# Fitting an antibody to the strands and charges of a cupin domain

A surface that mixes greasy side chains, exposed backbone and charges of both signs poses an awkward chemical problem. A binder has to cover the nonpolar parts while finding partners for the polar groups it takes away from water. Here the surface belonged to a cupin domain from Actinomycetes, and the binder was an antibody Fv.

Target sequence: MVSFLGRRSVGAVVVPPAEALDYRPAEWAGALVVVEHGTLEVECANGVGARFEAGAVLTFANVRPRRLLNPGAVPLVLSMVRPTPHRR

Starting antibody: VH: EVQLVESGGGLVQPKGSLKLSCAASGFSSSDLYANWVRQAPGKGLEWVARIGIKSFNFATYYADSVKDRFTISRDDSQSMLYLQMNNLKTEDTAMYYCVRKRYGFSSESRPYLFQYWGQGTLVTVSA VL: DIQMTQSTSSLSASLGDRVTISCRASQDLYFVLNWYQQKPDGTVKVLIYYANNLASGVPSRFSGSGSGTDYSLTISNLEQEDIATYFCQQFVGVRLTFGGGTKLEIK

Computed backbone of the complex, before any changes:
């Protein structure tokens, strides 16, 4: 884990091919999400989805995901970067 | 509390059939992936089959050693996982385990994929 | 498939010893690796999830470490009940794959 300019990597989330995880705001709120490897599909409750390839940086601040999916054939690796607990 | 209980093992002759069941409790969603894993006497652990979640049309995957003979299925309304084993061979003799995944978070808010194992059910294929 | 190698198939140690069991993968696991204990009666229990997180109810003398392709399980202050076979297992891919196991005996 690396702390940098008031931010730190919380670690990687790995979603195997053709798997998904439920979105939970408490676990993802305030984080920058980096797609390190593979393809992320964000599925929203209204059925609208979007795909992000490796290199993408995103946040869920203004969206309401239902599920994060790996539609690809390789592991989906996501990094989460959060503010460190209070700088002051 | 998460709990997995396998049943349906027993003694069967070659070319026979058995159907294994795994009852799950404490899981909050039908969206969890499910697997069967086996261990032959004196051998290591071998993955057997996987069934996916609804978002991926319940896609199934099999080890080459059991393909076309075994069928994995699930009934999410009853929280059940099944393994239909046909044309059994002596090398299918093993303890069979139900293994299910659930995403959760640690106290440090890191997402983790947790794997839960049942106690196993013994299948013996003997002439 | 991701190959998992436990180079030591058996290990003999004395009560109170500290032992380390190694596991190597054919590719980066991103810490997505568990350690299991299989008692002589065949029961399987998870010890460590995600490389370094102690499972509920597991004594603190067990710990996990490593990154990338190289991971280790450490048992400090070895006790009689620790006689078992220990497996590493990856779950980064569609197929679960396991190390060959390391059988631990007390001399």
């Amino acid at each position: 884990m690396v702390s940098f300019l008031g931010r730190r990597s919380v670690g990687a989330v790995v979603v195997p091919p053709a798997e998904a995880l439920d979105y939970r705001p408490a676990e993802w709120a305030g984080a920058l999400v980096v797609v390190e490897h593979g393809t992320l599909e964000v599925e929203c409750a209204n059925g609208v989805g979007a795909r992000f390839e490796a290199g993408a940086v995103l946040t869920f601040a203004n969206v309401r995901p239902r599920r994060l999916l790996n539609p690809g054939a390789v592991p989906l690796v996501l990094s989460m970067v959060r503010p460190t607990p209070h700088r002051r | 509390e998460v709990q997995l209980v396998e049943s349906g093992g027993g003694l069967v002759q070659p070319k026979g059939s058995l159907k294994l069941s795994c009852a799950a409790s404490g899981f909050s969603s039908s969206d969890l992936y499910a697997n069967w894993v086996r261990q032959a006497p004196g051998k290591g652990l071998e993955w057997v089959a996987r069934i996916g979640i609804k978002s991926f049309n319940f896609a199934t995957y099999y080890a080459d050693s059991v393909k076309d003979r075994f069928t994995i299925s699930r009934d999410d309304s009853q929280s059940m996982l099944y393994l239909q084993m046909n044309n059994l061979k002596t090398e299918d003799t093993a303890m069979y385990y139900c293994v299910r995944k659930r995403y959760g978070f640690s106290s440090e808010s890191r997402p983790y994929l947790f794997q839960y194992w049942g106690q196993g059910t013994l299948v013996t294929v003997s002439a | 498939d991701i190959q998992m190698t436990q180079s030591t198939s058996s290990l003999s140690a004395s009560l109170g010893d500290r032992v380390t069991i190694s596991c190597r993968a054919s590719q980066d696991l991103y810490f997505v690796l568990n350690w299991y204990q299989q008692k002589p009666d065949g029961t399987v229990k998870v010890l460590i999830y995600y490389a370094n997180n102690l499972a509920s109810g597991v004594p603190s003398r067990f710990s996990g470490s490593g990154s990338g392709t190289d991971y280790s399980l450490t048992i400090s202050n070895l006790e009689q009940e620790d006689i078992a076979t220990y497996f590493c297992q990856q779950f980064v891919g569609v197929r679960l794959t396991f190390g060959g196991g390391t059988k631990l005996e007390i001399k």

All structures and outcomes below were model predictions, untested by experiment. Numbering ran sequentially along each chain. Antibody residues are labelled heavy-chain or light-chain, and all others are the target's. Each step mutated the running best, initially the starting antibody, and only improvements were carried forward.

## Around the target's L21 and E19

Step 1 changed F to L at heavy-chain position 105 and V to L at light-chain position 94. With these mutations, predicted binding held about steady. Heavy-chain L105 lay against V13, L21 and M80, whereas the phenylalanine had touched E27 and W28. Light-chain position 94 stayed on P17.

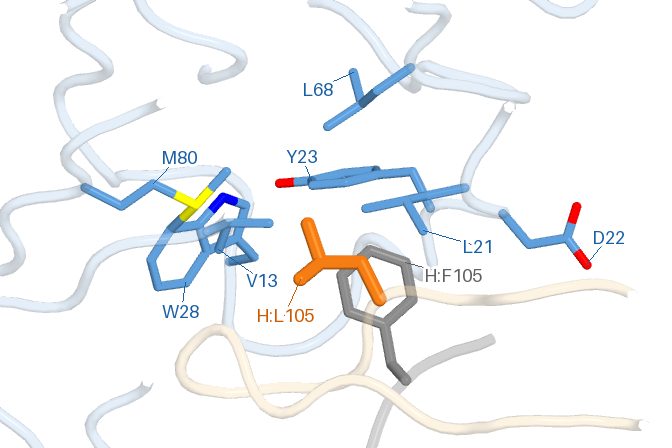
F to L at heavy-chain position 105 near V13, L21 and M80, with the old side chain gray, the new one orange and target residues blue. These views use one predicted model apiece and draw its polar contacts as dashes; a bond that most other predictions lack is treated as absent in the text.

Step 2 changed R to F at heavy-chain position 50 and G to I at light-chain position 93. This binder was predicted to engage far less tightly than the running best. Heavy-chain R50 had formed a salt bridge with E19 and a hydrogen bond to the P17 backbone, neither possible for phenylalanine. That loss was a plausible cause, though the variant could not be placed reliably and the isoleucine may have contributed.

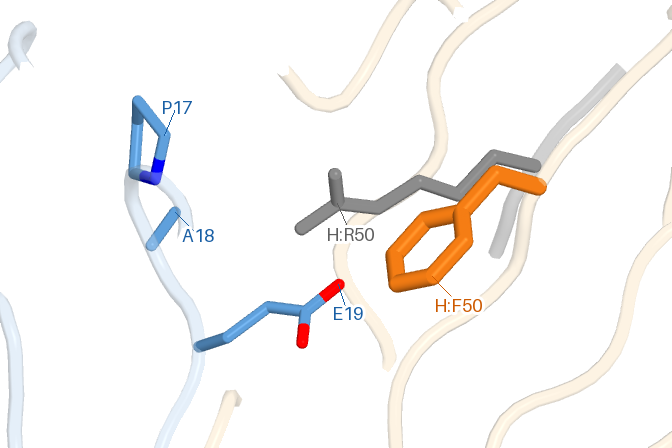
R to F at heavy-chain position 50, overlaid on the earlier pose beside P17, A18 and E19.

## The V14 strand and the R67 edge

Step 3 changed Y to S at heavy-chain position 33 and P to N at heavy-chain position 111. The variant won on predicted affinity and became the running best. Heavy-chain S33 hydrogen-bonded to E19, replacing the tyrosine's packing and its bond to the A18 backbone. Where proline had only grazed V13, heavy-chain N111 rested on V13 and V14 and bonded to the V14 backbone. Either new polar pairing could have helped.

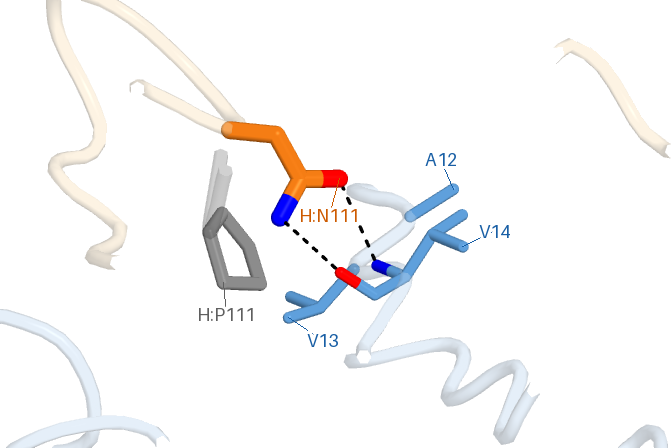
P to N at heavy-chain position 111, beside A12, V13 and V14.

Step 4 changed F to K at heavy-chain position 56, N to Y at heavy-chain position 111 and F to K at light-chain position 91. Predicted affinity fell sharply, and no reliable pose emerged. Heavy-chain F56 had covered A18, E19 and L69 through P71, and light-chain F91 had covered P16. Charged lysines probably suited these patches poorly, though losing the asparagine could also have mattered.

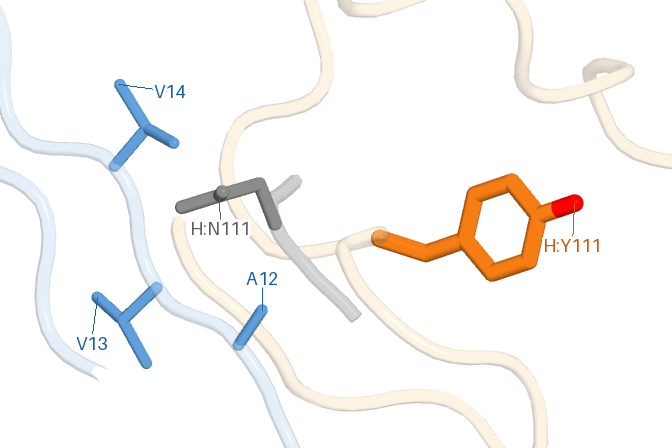
N to Y at heavy-chain position 111, with A12, V13 and V14.

Step 5 changed S to D at heavy-chain position 55 and G to M at light-chain position 93. The effect was to weaken modelled binding. The serine had hydrogen-bonded to both E43 and R67, as a hydroxyl can. Aspartate gained a salt bridge with R66 but sat near the negative E43, suggesting repulsion. The methionine, like the glycine, hardly reached the target.

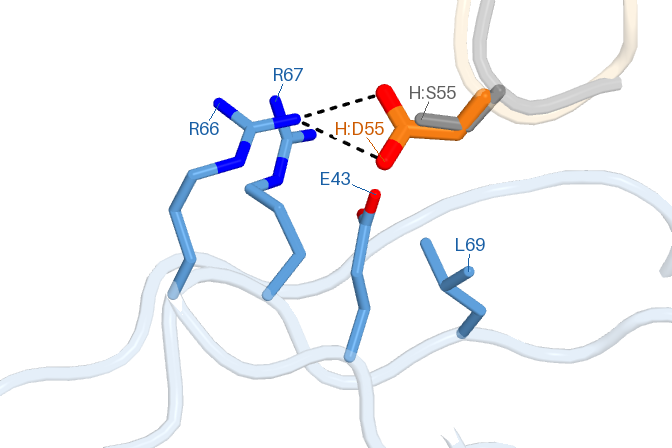
S to D at heavy-chain position 55, near E43, R66 and R67.

## The P17 loop and the L69 patch

Step 6 changed G to S at heavy-chain position 104 and V to L at light-chain position 94. The pair was expected to raise affinity and was kept. The longer leucine settled onto P17, which valine now only brushed, while the serine made no lasting contact. The pose shifted, bringing heavy-chain L32 and I53 against E19. Since the same leucine had been part of a tie in step 1, it could not take sole credit.

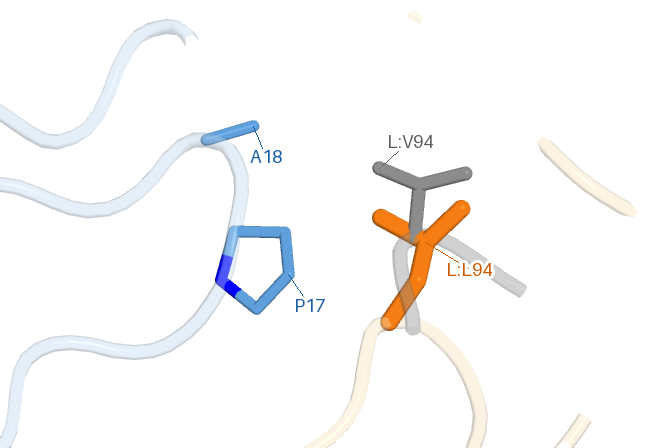
V to L at light-chain position 94, beside P17 and A18.

Step 7 changed F to W at heavy-chain position 56 and L to M at heavy-chain position 113. With these mutations, predicted binding weakened greatly. Tryptophan touched the same residues as phenylalanine, and methionine stayed on P16, so their contacts did not explain the drop. The bulkier ring may have caused an accompanying shift in pose, in which heavy-chain I53 left E19 and heavy-chain Y103 lost a bond to the V14 backbone.

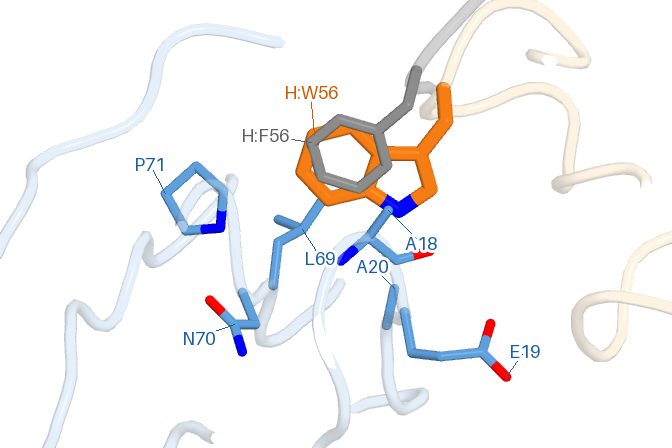
F to W at heavy-chain position 56, near A18, E19, L69 and P71.

## From E19 to W28

Step 8 changed F to L at heavy-chain position 105, V to G at light-chain position 92 and L to R at light-chain position 96. This binder was predicted to engage more tightly than the running best, and replaced it. In a shifted pose, heavy-chain L105 kept L21 and E27, added V13 and W28, and bonded through its backbone to R24. Light-chain G92 largely let go of P75. Light-chain R96, at a previously idle position, formed a salt bridge with E19 and took over the P17 backbone bond from heavy-chain R50. No single mutation could be credited.

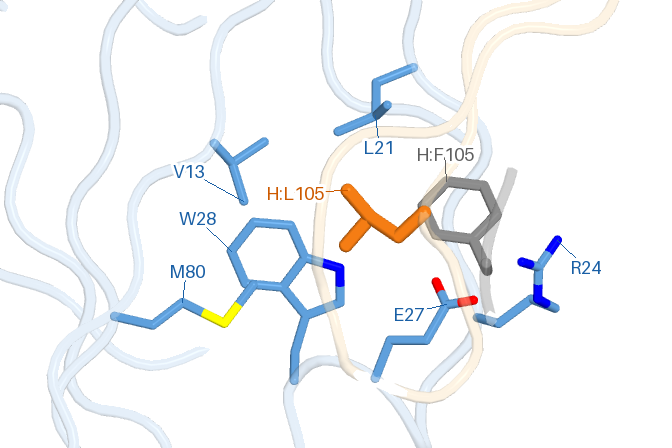
F to L at heavy-chain position 105, among V13, L21, R24, E27 and W28.

Step 9 changed L to I at heavy-chain position 105 and R to S at light-chain position 96. Against the running best, the variant roughly tied on predicted affinity. Isoleucine preserved most of the leucine's contacts. Serine lost those of the arginine, but heavy-chain R50 regained the P17 backbone, suggesting that the two arginines overlapped in function.

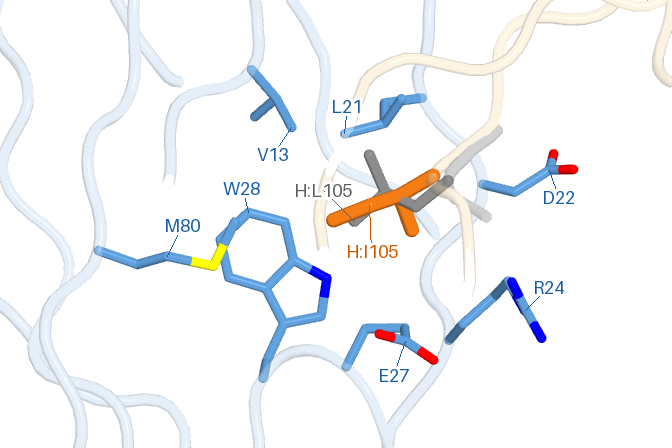
L to I at heavy-chain position 105, among V13, R24, E27 and W28.

Step 10 changed R to N at heavy-chain position 102 and Y to A at heavy-chain position 103. Predicted affinity stayed about the same. The arginine's contact with D22 disappeared, as did the tyrosine's cover of P16, E19 and L21 and its backbone bond with D22. New hydrogen bonds, from heavy-chain S107 to E27 and heavy-chain Y112 to the V14 backbone, may have compensated.

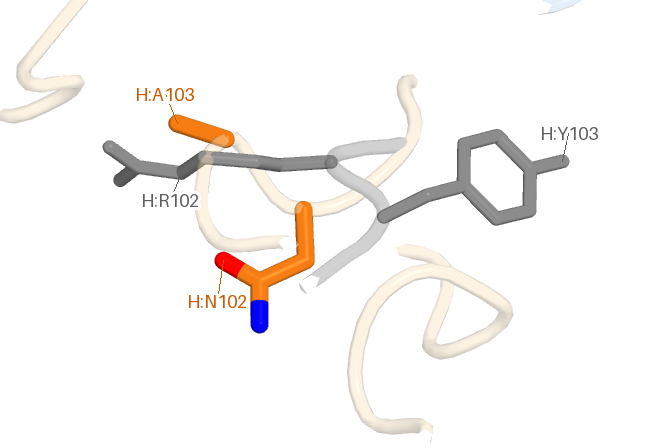
R to N at heavy-chain position 102 and Y to A at 103, with no target residue near enough to draw.

Step 11 changed S to H at heavy-chain position 104 and Y to D at light-chain position 50. Together they weakened modelled binding. The serine had by now touched D22 and hydrogen-bonded to R24, whereas histidine merely skimmed R24. The tyrosine had covered V14 and bonded to its backbone, and the shorter, charged aspartate did neither. Either loss could have been responsible.

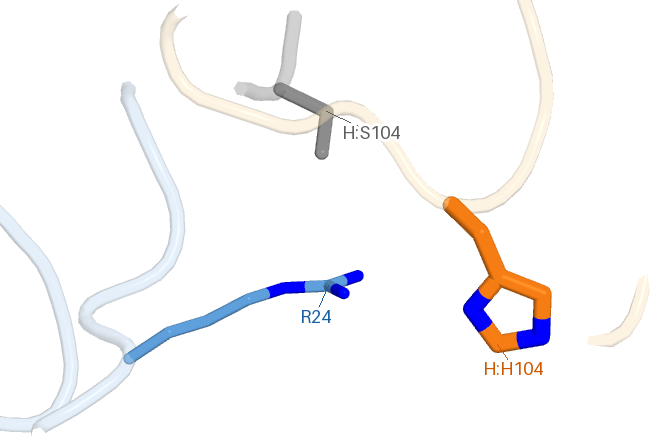
S to H at heavy-chain position 104, near R24.

Step 12 changed R to F at heavy-chain position 102 and L to K at heavy-chain position 105. These mutations were expected to lower affinity. Neither new residue held a stable contact, and the pose moved. Because step 10 had tolerated losing this arginine, the likelier cause was lysine's charge, ill suited to the greasy V13, L21 and W28.

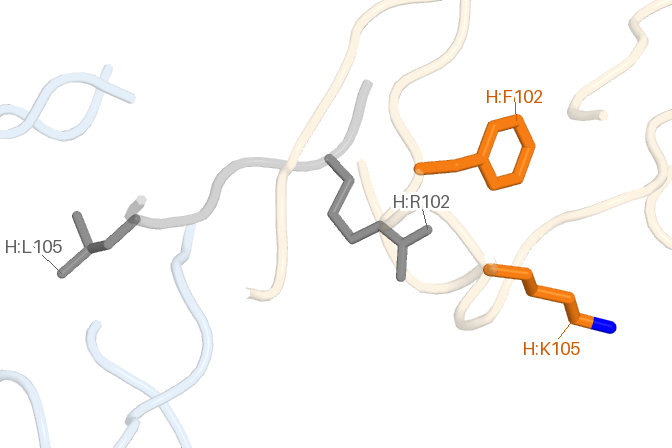
R to F at heavy-chain position 102 and L to K at 105, with no target residue near enough to draw.

## The rim around A18 and E19

Step 13 changed D to E at heavy-chain position 31 and F to M at heavy-chain position 56. With this pair, predicted binding held roughly steady. Glutamate kept the salt bridge to R67, although it approached the like-charged D22. Methionine gave up N70 and P71 but still covered A18, E19 and L69, suggesting that an aromatic ring was not essential.

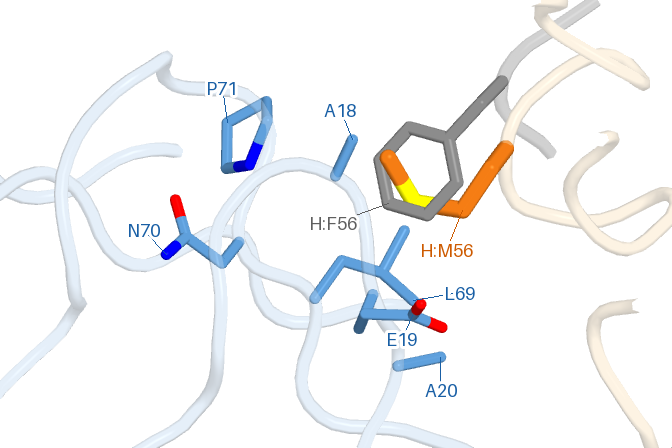
F to M at heavy-chain position 56, near A18, E19, L69 and P71.

Step 14 changed R to Q at heavy-chain position 50 and S to N at heavy-chain position 106. This binder was predicted to engage less tightly than the running best. Neutral glutamine lost the salt bridge to E19 and the bond to the A18 backbone, while heavy-chain position 106 remained peripheral. As in step 2, the missing arginine was the likely cause, even though heavy-chain K101 now paired with E19.

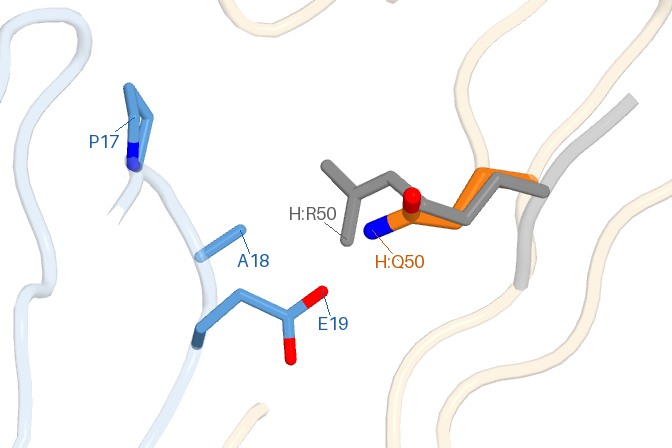
R to Q at heavy-chain position 50, beside P17, A18 and E19.

## The strands carrying M80 and V14

Step 15 changed R to K at heavy-chain position 102 and S to T at heavy-chain position 109. Against the running best, the variant lost on predicted affinity. The serine had nestled against M80 and hydrogen-bonded to R82 and the E27 backbone. Threonine kept none of this, perhaps because its extra methyl did not fit. Lysine lost the D22 contact, but step 10 had tolerated that.

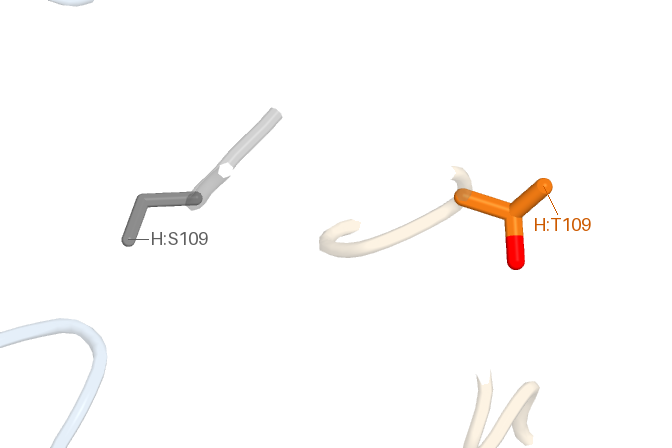
S to T at heavy-chain position 109, with no target residue near enough to draw.

Step 16 changed Y to S at heavy-chain position 103, Y to L at light-chain position 50 and L to V at light-chain position 94. Predicted affinity went down. Both tyrosine replacements lost their hold on the target, and valine only grazed P17 and A73, where leucine had rested. Since alanine had been tolerated at heavy-chain position 103, the light-chain losses at V14 and P17 were the stronger suspects.

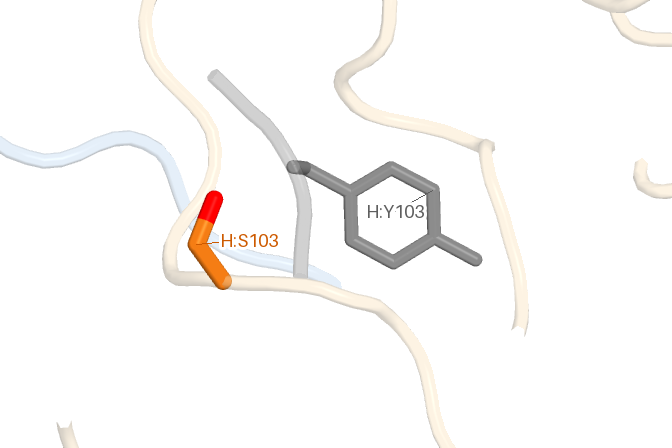
Y to S at heavy-chain position 103, with no target residue near enough to draw.

## The whole interface

The best design overall came from step 8 and also carried the mutations of steps 3 and 6. It was predicted to bind far better than the starting antibody.

Final antibody: VH: EVQLVESGGGLVQPKGSLKLSCAASGFSSSDLSANWVRQAPGKGLEWVARIGIKSFNFATYYADSVKDRFTISRDDSQSMLYLQMNNLKTEDTAMYYCVRKRYSLSSESRNYLFQYWGQGTLVTVSA VL: DIQMTQSTSSLSASLGDRVTISCRASQDLYFVLNWYQQKPDGTVKVLIYYANNLASGVPSRFSGSGSGTDYSLTISNLEQEDIATYFCQQFGGLRRTFGGGTKLEIK

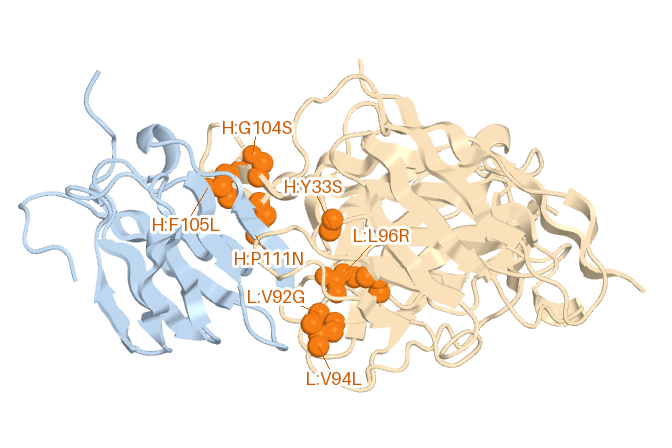
The final complex, with the target pale blue, the antibody pale orange and side chains that differ from the start as orange spheres.

Because mutations always came in groups, the preference at each position remained an inference. The predictions favored arginine at heavy-chain position 50, pairing with E19 and nearby backbone, while a second arginine at light-chain position 96 appeared optional. They favored fitted nonpolar side chains on the greasy patches: phenylalanine or methionine at heavy-chain position 56, leucine or isoleucine at heavy-chain position 105, and leucine at light-chain position 94. Along the V14 strand they favored residues that both packed and hydrogen-bonded, namely heavy-chain N111 and light-chain Y50. Beside the target's charges, they favored small serines at heavy-chain positions 33, 55, 104 and 109.

The choices to avoid, by the same predictions, were lysine on the nonpolar patches, an acid beside E43, a neutral replacement for heavy-chain R50, and extra bulk at heavy-chain positions 56 and 109.